Designing a minibinder for UPF0250 protein COB30_24000

The target is UPF0250 protein COB30_24000 from an Ectothiorhodospiraceae bacterium: MSTDDTDNNGKNNGINNGNNGDRATNRNHSDDLESVIKYPCEFPVKAMGKNDAQLEAAVLDIIHRHAPGLKEGAIKTRPSSNGKYLSITITITAQNRAQLDAIYQELTDCERVLMAL

The starting binder is: NKIEKKIEEIFKVLEKKLKKKYLDKGYGAMFYFRLSQMKEQKKKVYKTMDSLEDLDWVMEQVKNS

Structure prediction before any mutation:
Amino acid sequence: MSTDDTDNNGKNNGINNGNNGDRATNRNHSDDLESVIKYPCEFPVKAMGKNDAQLEAAVLDIIHRHAPGLKEGAIKTRPSSNGKYLSITITITAQNRAQLDAIYQELTDCERVLMAL
Amino acid sequence: NKIEKKIEEIFKVLEKKLKKKYLDKGYGAMFYFRLSQMKEQKKKVYKTMDSLEDLDWVMEQVKNS
């Protein structure tokens, strides 16, 4: 297991619609064999809260600080039918458990986030 | 109270999904970490949501996660 200490300042690039979500290189995960999630892996992190720009900004800031370099199509949103709530799903390439734990702890500590799945 | 019952139902489904995702795969430390976070999240939902229609939408998000 390598520790990444670096780099990635997480610049989004205004990429147009050309990129597909790329999950083709995920190694499988027969983690069900034992007890360890195999990193790296594609991991959808979903957060929900009241639908406003501050929710979106807070969630993106949390995710981007821990997992910069999101792929095209990594972010999907879905408002509730009356528009009062928003679900934000960000698929990251999770590198290790500490990264995931930090993301979920910050999401839980964020008052704007009602639920993180 | 219908709202309270619905919130409890949502979090029961969420707990089952977390168990399947982590505990049944042998990653119990992750499961228990997420379980404690889920309890804090339930408090927020109790404080904030008061509509069965909105809670139905939340249940849909949980089931599809």

All structures here are computer models, and their effects on binding are predicted rather than measured.

Should I prioritize I10V when choosing which binders to make? There is no particular reason to, as predicted binding stays about level with the baseline, the best design so far. In the binder's first helix, isoleucine and the smaller valine both only graze target M115, so trimming the side chain probably gives up little.

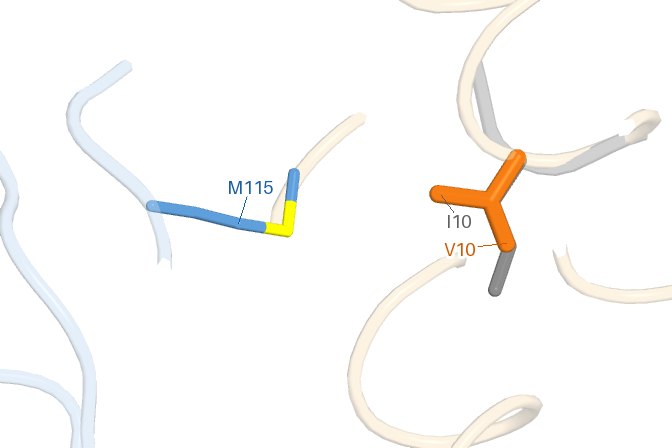
I10V beside target M115, with the old side chain in gray, the new one in orange and target residues in blue. Dashes in these pictures mark polar contacts in a single prediction; the discussion ignores those that don't recur across predictions.

Is Q61S enhancing, neutral or detrimental for affinity? It is predicted to be neutral. Q61, in the binder's third helix, rests against target M48 and S87. Serine keeps the M48 contact and trades S87 for a hydrogen bond to target R78, apparently an even exchange.

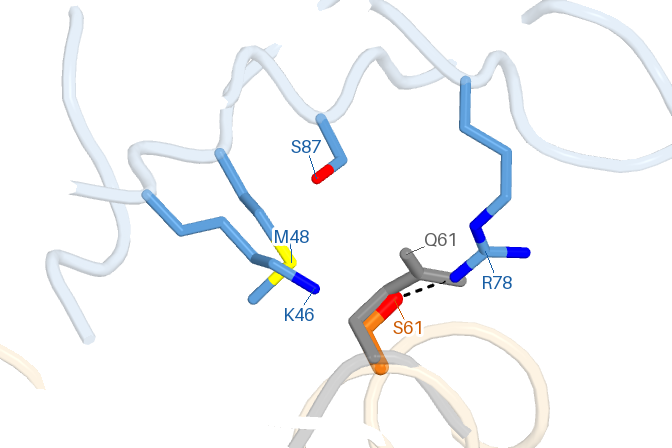
Q61S with target K46, M48, R78 and S87.

Is there any binding benefit from K25T? Neither benefit nor harm is predicted. This first-helix lysine just brushes target E34, and threonine is similarly loose against target D32, L33 and V36. Neither takes a real hold on that loop.

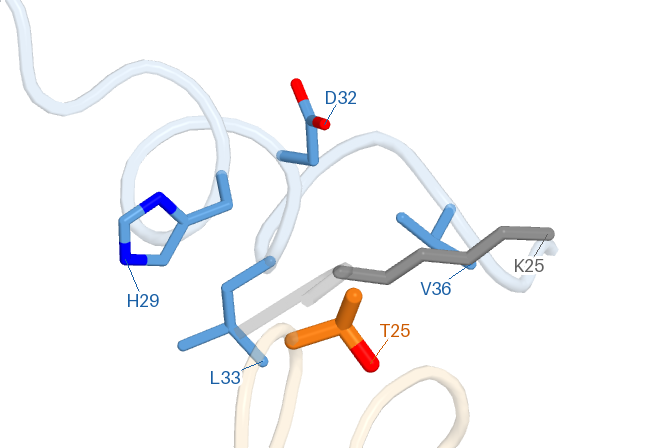
K25T with target H29, D32, L33 and V36.

True or false: D54H would cost the binder some of its binding. True, and the predicted loss is large. From the binder's third helix, D54 hydrogen-bonds to target N82, forms a salt bridge with K84 and lies against Y85. Histidine keeps only the Y85 contact. Being bulkier and mostly uncharged, it seems a poor substitute for a carboxylate that serves both an amide and a lysine.

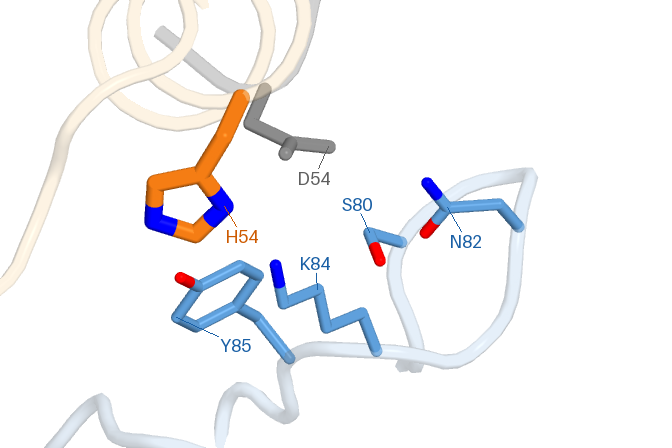
D54H with target S80, N82, K84 and Y85.

Relative to the baseline, is the M30K variant a tighter or a looser binder? Neither, as its modelled affinity is about the same. M30, in the binder's second helix, leans on target R97, while lysine forms a salt bridge with target D101 instead. Target M48 also changes partners, from binder W57 to V58. The new charge pair may only make up for the lost packing.

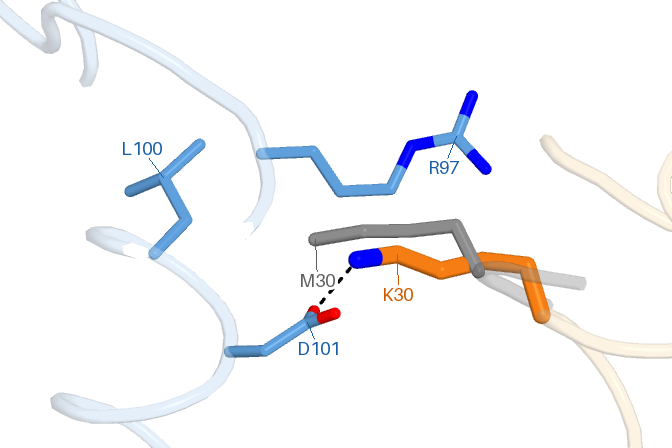
M30K with target R97, L100 and D101.

Does M30R deserve priority? Not especially, since predicted binding hardly moves. Arginine keeps methionine's contact with target R97 and also reaches target L33, but it brings its positive charge close to that of R97. Repulsion may cancel the extra packing.

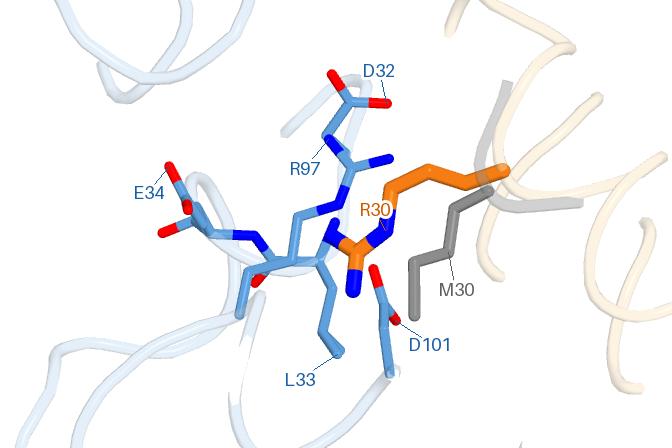
M30R with target D32, L33, E34, R97 and D101, the old binder overlaid on the new pose.

How should M49W be classified: enhancing, neutral or detrimental? It is strongly detrimental in the prediction. M49 sits in the loop between the binder's second and third helices, against target Y85 and L114. Tryptophan keeps both, hydrogen-bonds to Y85 and reaches target M115. Elsewhere, binder Y22 meets target F43 and binder Q61 bonds to target S87, while binder S65 leaves target L117. These mostly added contacts do not explain the drop, though a rigid ring may fit less comfortably than flexible methionine.

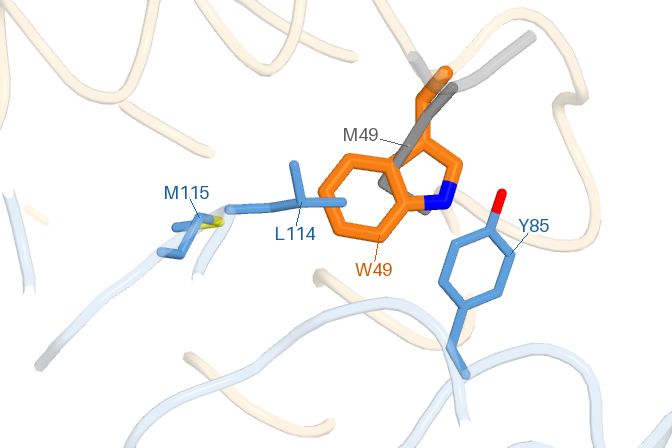
M49W with target Y85, L114 and M115.

Does binding gain anything from K44D? No, it is predicted to be a serious liability. K44 extends from the binder's second helix to hydrogen-bond with the backbone of target T108, C110 and V113, and it lies along L114. Aspartate makes none of those bonds and scarcely reaches L114. Lysine's positive tip suits backbone carbonyl oxygens, which a short, negative side chain cannot serve, and that is the likely reason. Other shifts, including a new contact between binder V45 and target L114, do not compensate.

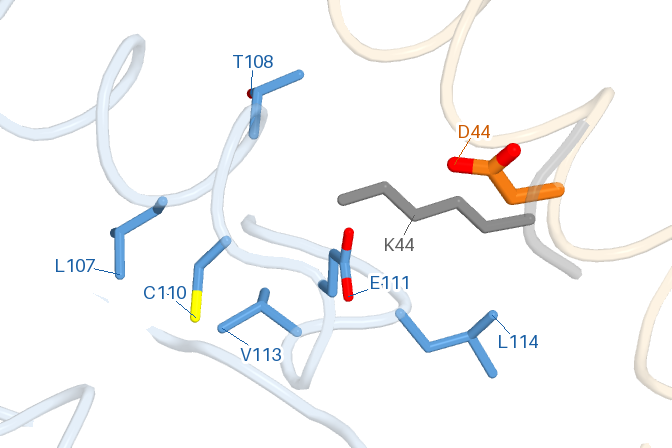
K44D with target L107, T108, C110, E111, V113 and L114.

True or false: M30Q would weaken binding. False; it is predicted to strengthen it, and this variant becomes the baseline. Glutamine lies against target R97 as methionine does and adds a hydrogen bond to target D101. Lysine reaches D101 but gives up R97, and arginine keeps R97 at the price of a like charge. A neutral amide may succeed because it can sit beside both.

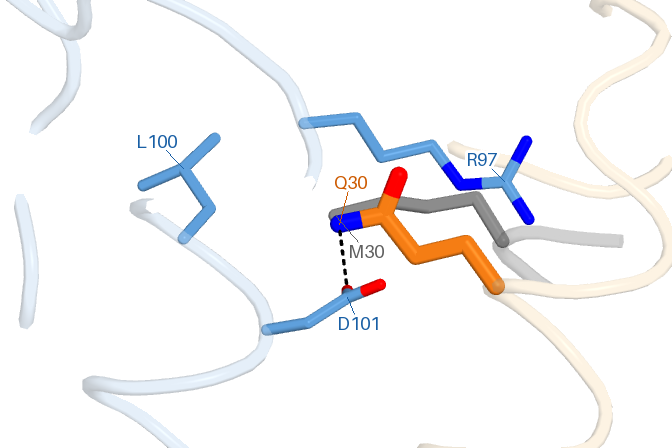
M30Q with target R97, L100 and D101.

Does N64D make the binder tighter or looser than this baseline? Neither, with predicted affinity roughly matched. Near the end of the binder's third helix, N64 only skims target K46. Aspartate forms a salt bridge with target R78, and binder W57 gains a hydrogen bond to the backbone of target P79. These additions bring no clear gain, perhaps because water competes for polar groups near the chain's end.

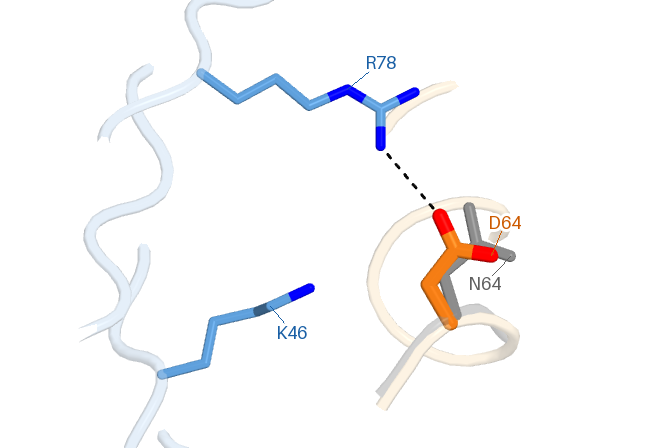
N64D with target K46 and R78.

Should N64R move up the list of binders to make? There is no real case for it, because predicted binding is essentially unchanged. In place of asparagine's faint contact with target K46, arginine puts a like charge near target R78. With either charge tolerated, this position seems to contribute little.

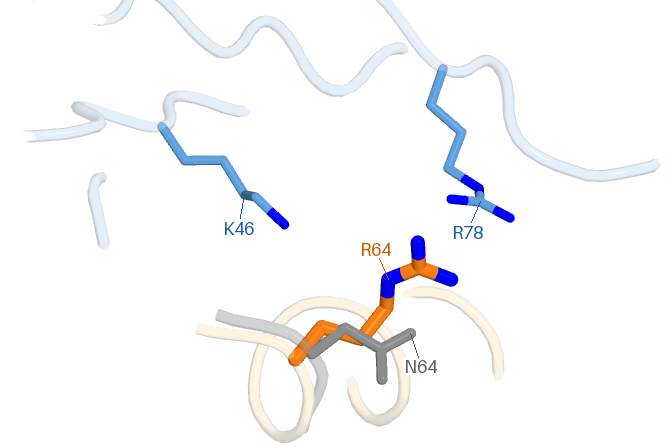
N64R with target K46 and R78.

Is the effect of Q41I enhancing, neutral or detrimental? It is predicted to be detrimental, by a wide margin. From the binder's second helix, Q41 hydrogen-bonds to target T108 and the backbone of A116 while resting on M115. Isoleucine retains only the M115 contact, and binder Q37 also loses its bond to target Q105. A hydrocarbon side chain probably leaves glutamine's polar partners unsatisfied.

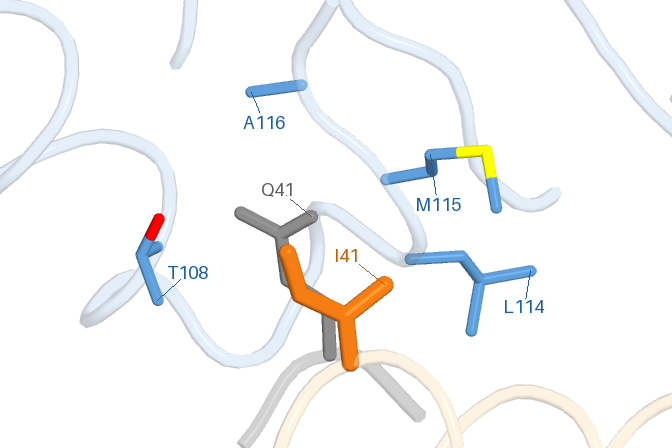
Q41I with target T108, L114, M115 and A116.

Is there any benefit from Q41V? None; predicted binding falls sharply. Valine likewise touches target M115 without glutamine's bonds to T108 and A116. Its surroundings rearrange: binder Q37 leaves target Y104 and bonds to T108, binder L14 gains the M115 contact that V45 loses, and binder Y22 meets target F43. Both hydrophobic swaps point to the amide's hydrogen bonds as the important feature.

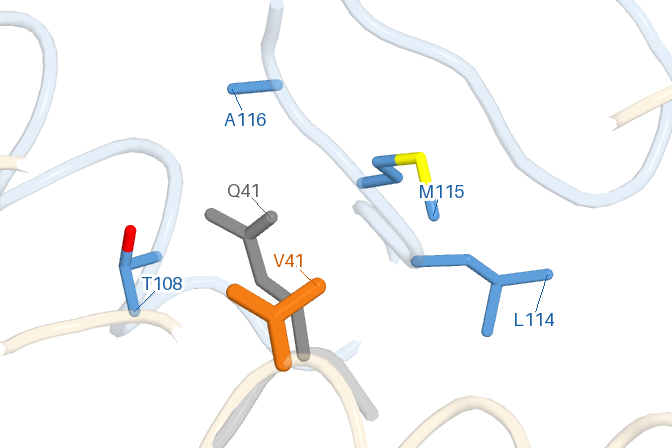
Q41V with target T108, L114, M115 and A116.

True or false: E53K would give up some binding. False; binding is predicted to hold about steady. E53, in the binder's third helix, hydrogen-bonds to target S81, which lysine only brushes. That bond appears dispensable, in contrast to the interactions of its neighbor D54.

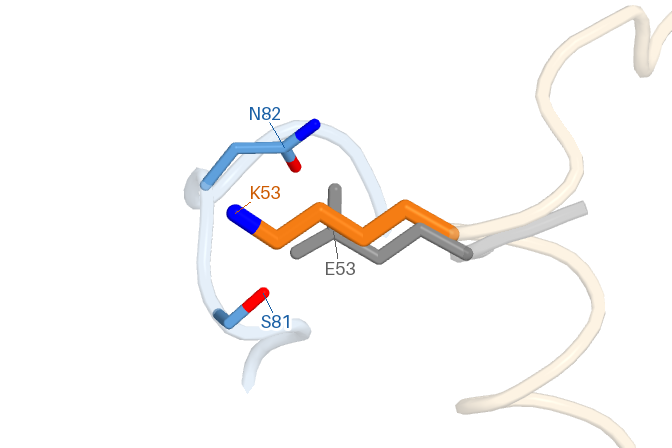
E53K with target S81 and N82.

Against the baseline, is the Q37L variant tighter or looser? It is predicted to be tighter, and it becomes the new baseline, carrying M30Q with it. In the binder's second helix, Q37 lies against target Y104 and T108 and hydrogen-bonds to Q105. Leucine gives up the bond and nestles against all three, while binder V58 gains contact with target M48. The tyrosine ring and threonine methyl on this target helix plausibly suit a nonpolar partner better than an amide.

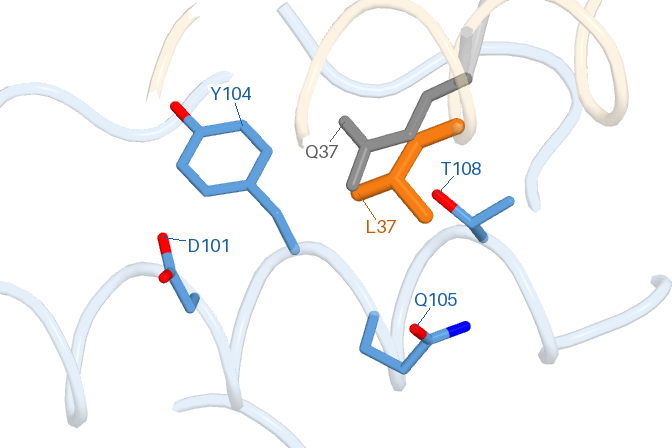
Q37L with target D101, Y104, Q105 and T108.

Is Y27D worth prioritizing? Not particularly, since predicted binding is much the same. In the baseline, Y27 reaches from the loop after the binder's first helix to lie against target V36 and I37 and hydrogen-bond to their backbone. Aspartate forms a salt bridge with target R97 instead. Binder K21 loses contact with target F43, while binder Q30 regains its bond to target D101, which the baseline model lacks. The two arrangements seem to be worth about the same.

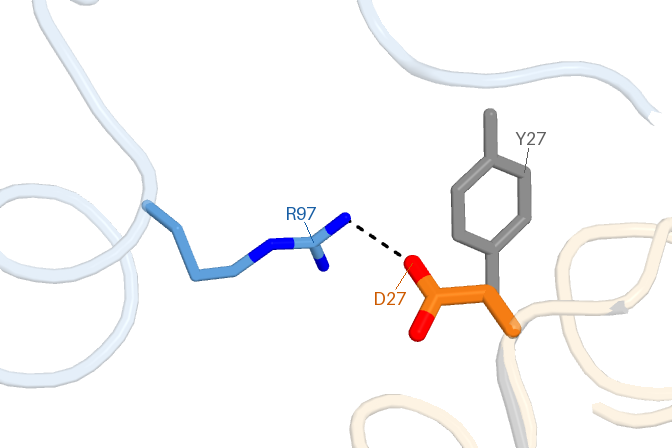
Y27D with target R97, the old binder overlaid on the new pose.

The best design overall is M30Q+Q37L, which has a confidently modelled interface and is predicted to bind far better than the starting binder: NKIEKKIEEIFKVLEKKLKKKYLDKGYGAQFYFRLSLMKEQKKKVYKTMDSLEDLDWVMEQVKNS

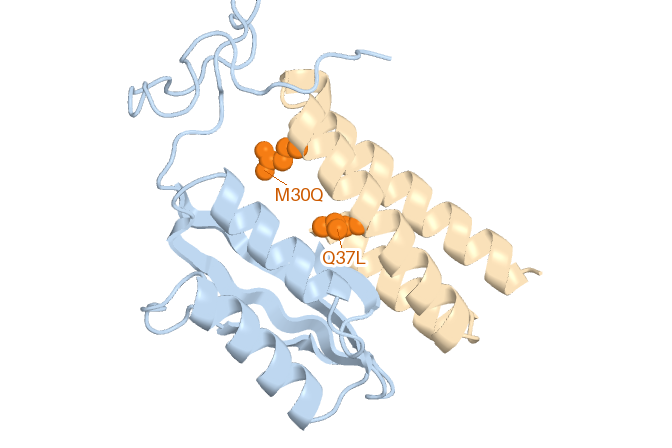
The final complex, with the target in pale blue, the binder in pale orange and the side chains changed by M30Q+Q37L as orange spheres.

So what does this target want from a binder? The predictions favor keeping the polar anchors: Q41 for target T108 and the A116 backbone, K44 for the backbone of target T108, C110 and V113, and D54 for target N82 and K84. Along the target's helix, they favor leucine at binder position 37 and neutral glutamine at position 30, although that glutamine's bond to D101 comes and goes between models. At position 49, they prefer flexible methionine against target Y85 and L114.

The final model also places binder W57 against target P79, S80 and Y85 through S87, binder F11, V45 and V58 against target M115, and binder L14 and V62 against target L117. These look like a nonpolar foundation, but no swap tests them. Binder positions 10, 25, 27, 53, 61 and 64 tolerate the swaps tried, and a new salt bridge alone brings no predicted gain. The choices to avoid, according to the predictions, are isoleucine or valine at 41, aspartate at 44, tryptophan at 49 and histidine at 54.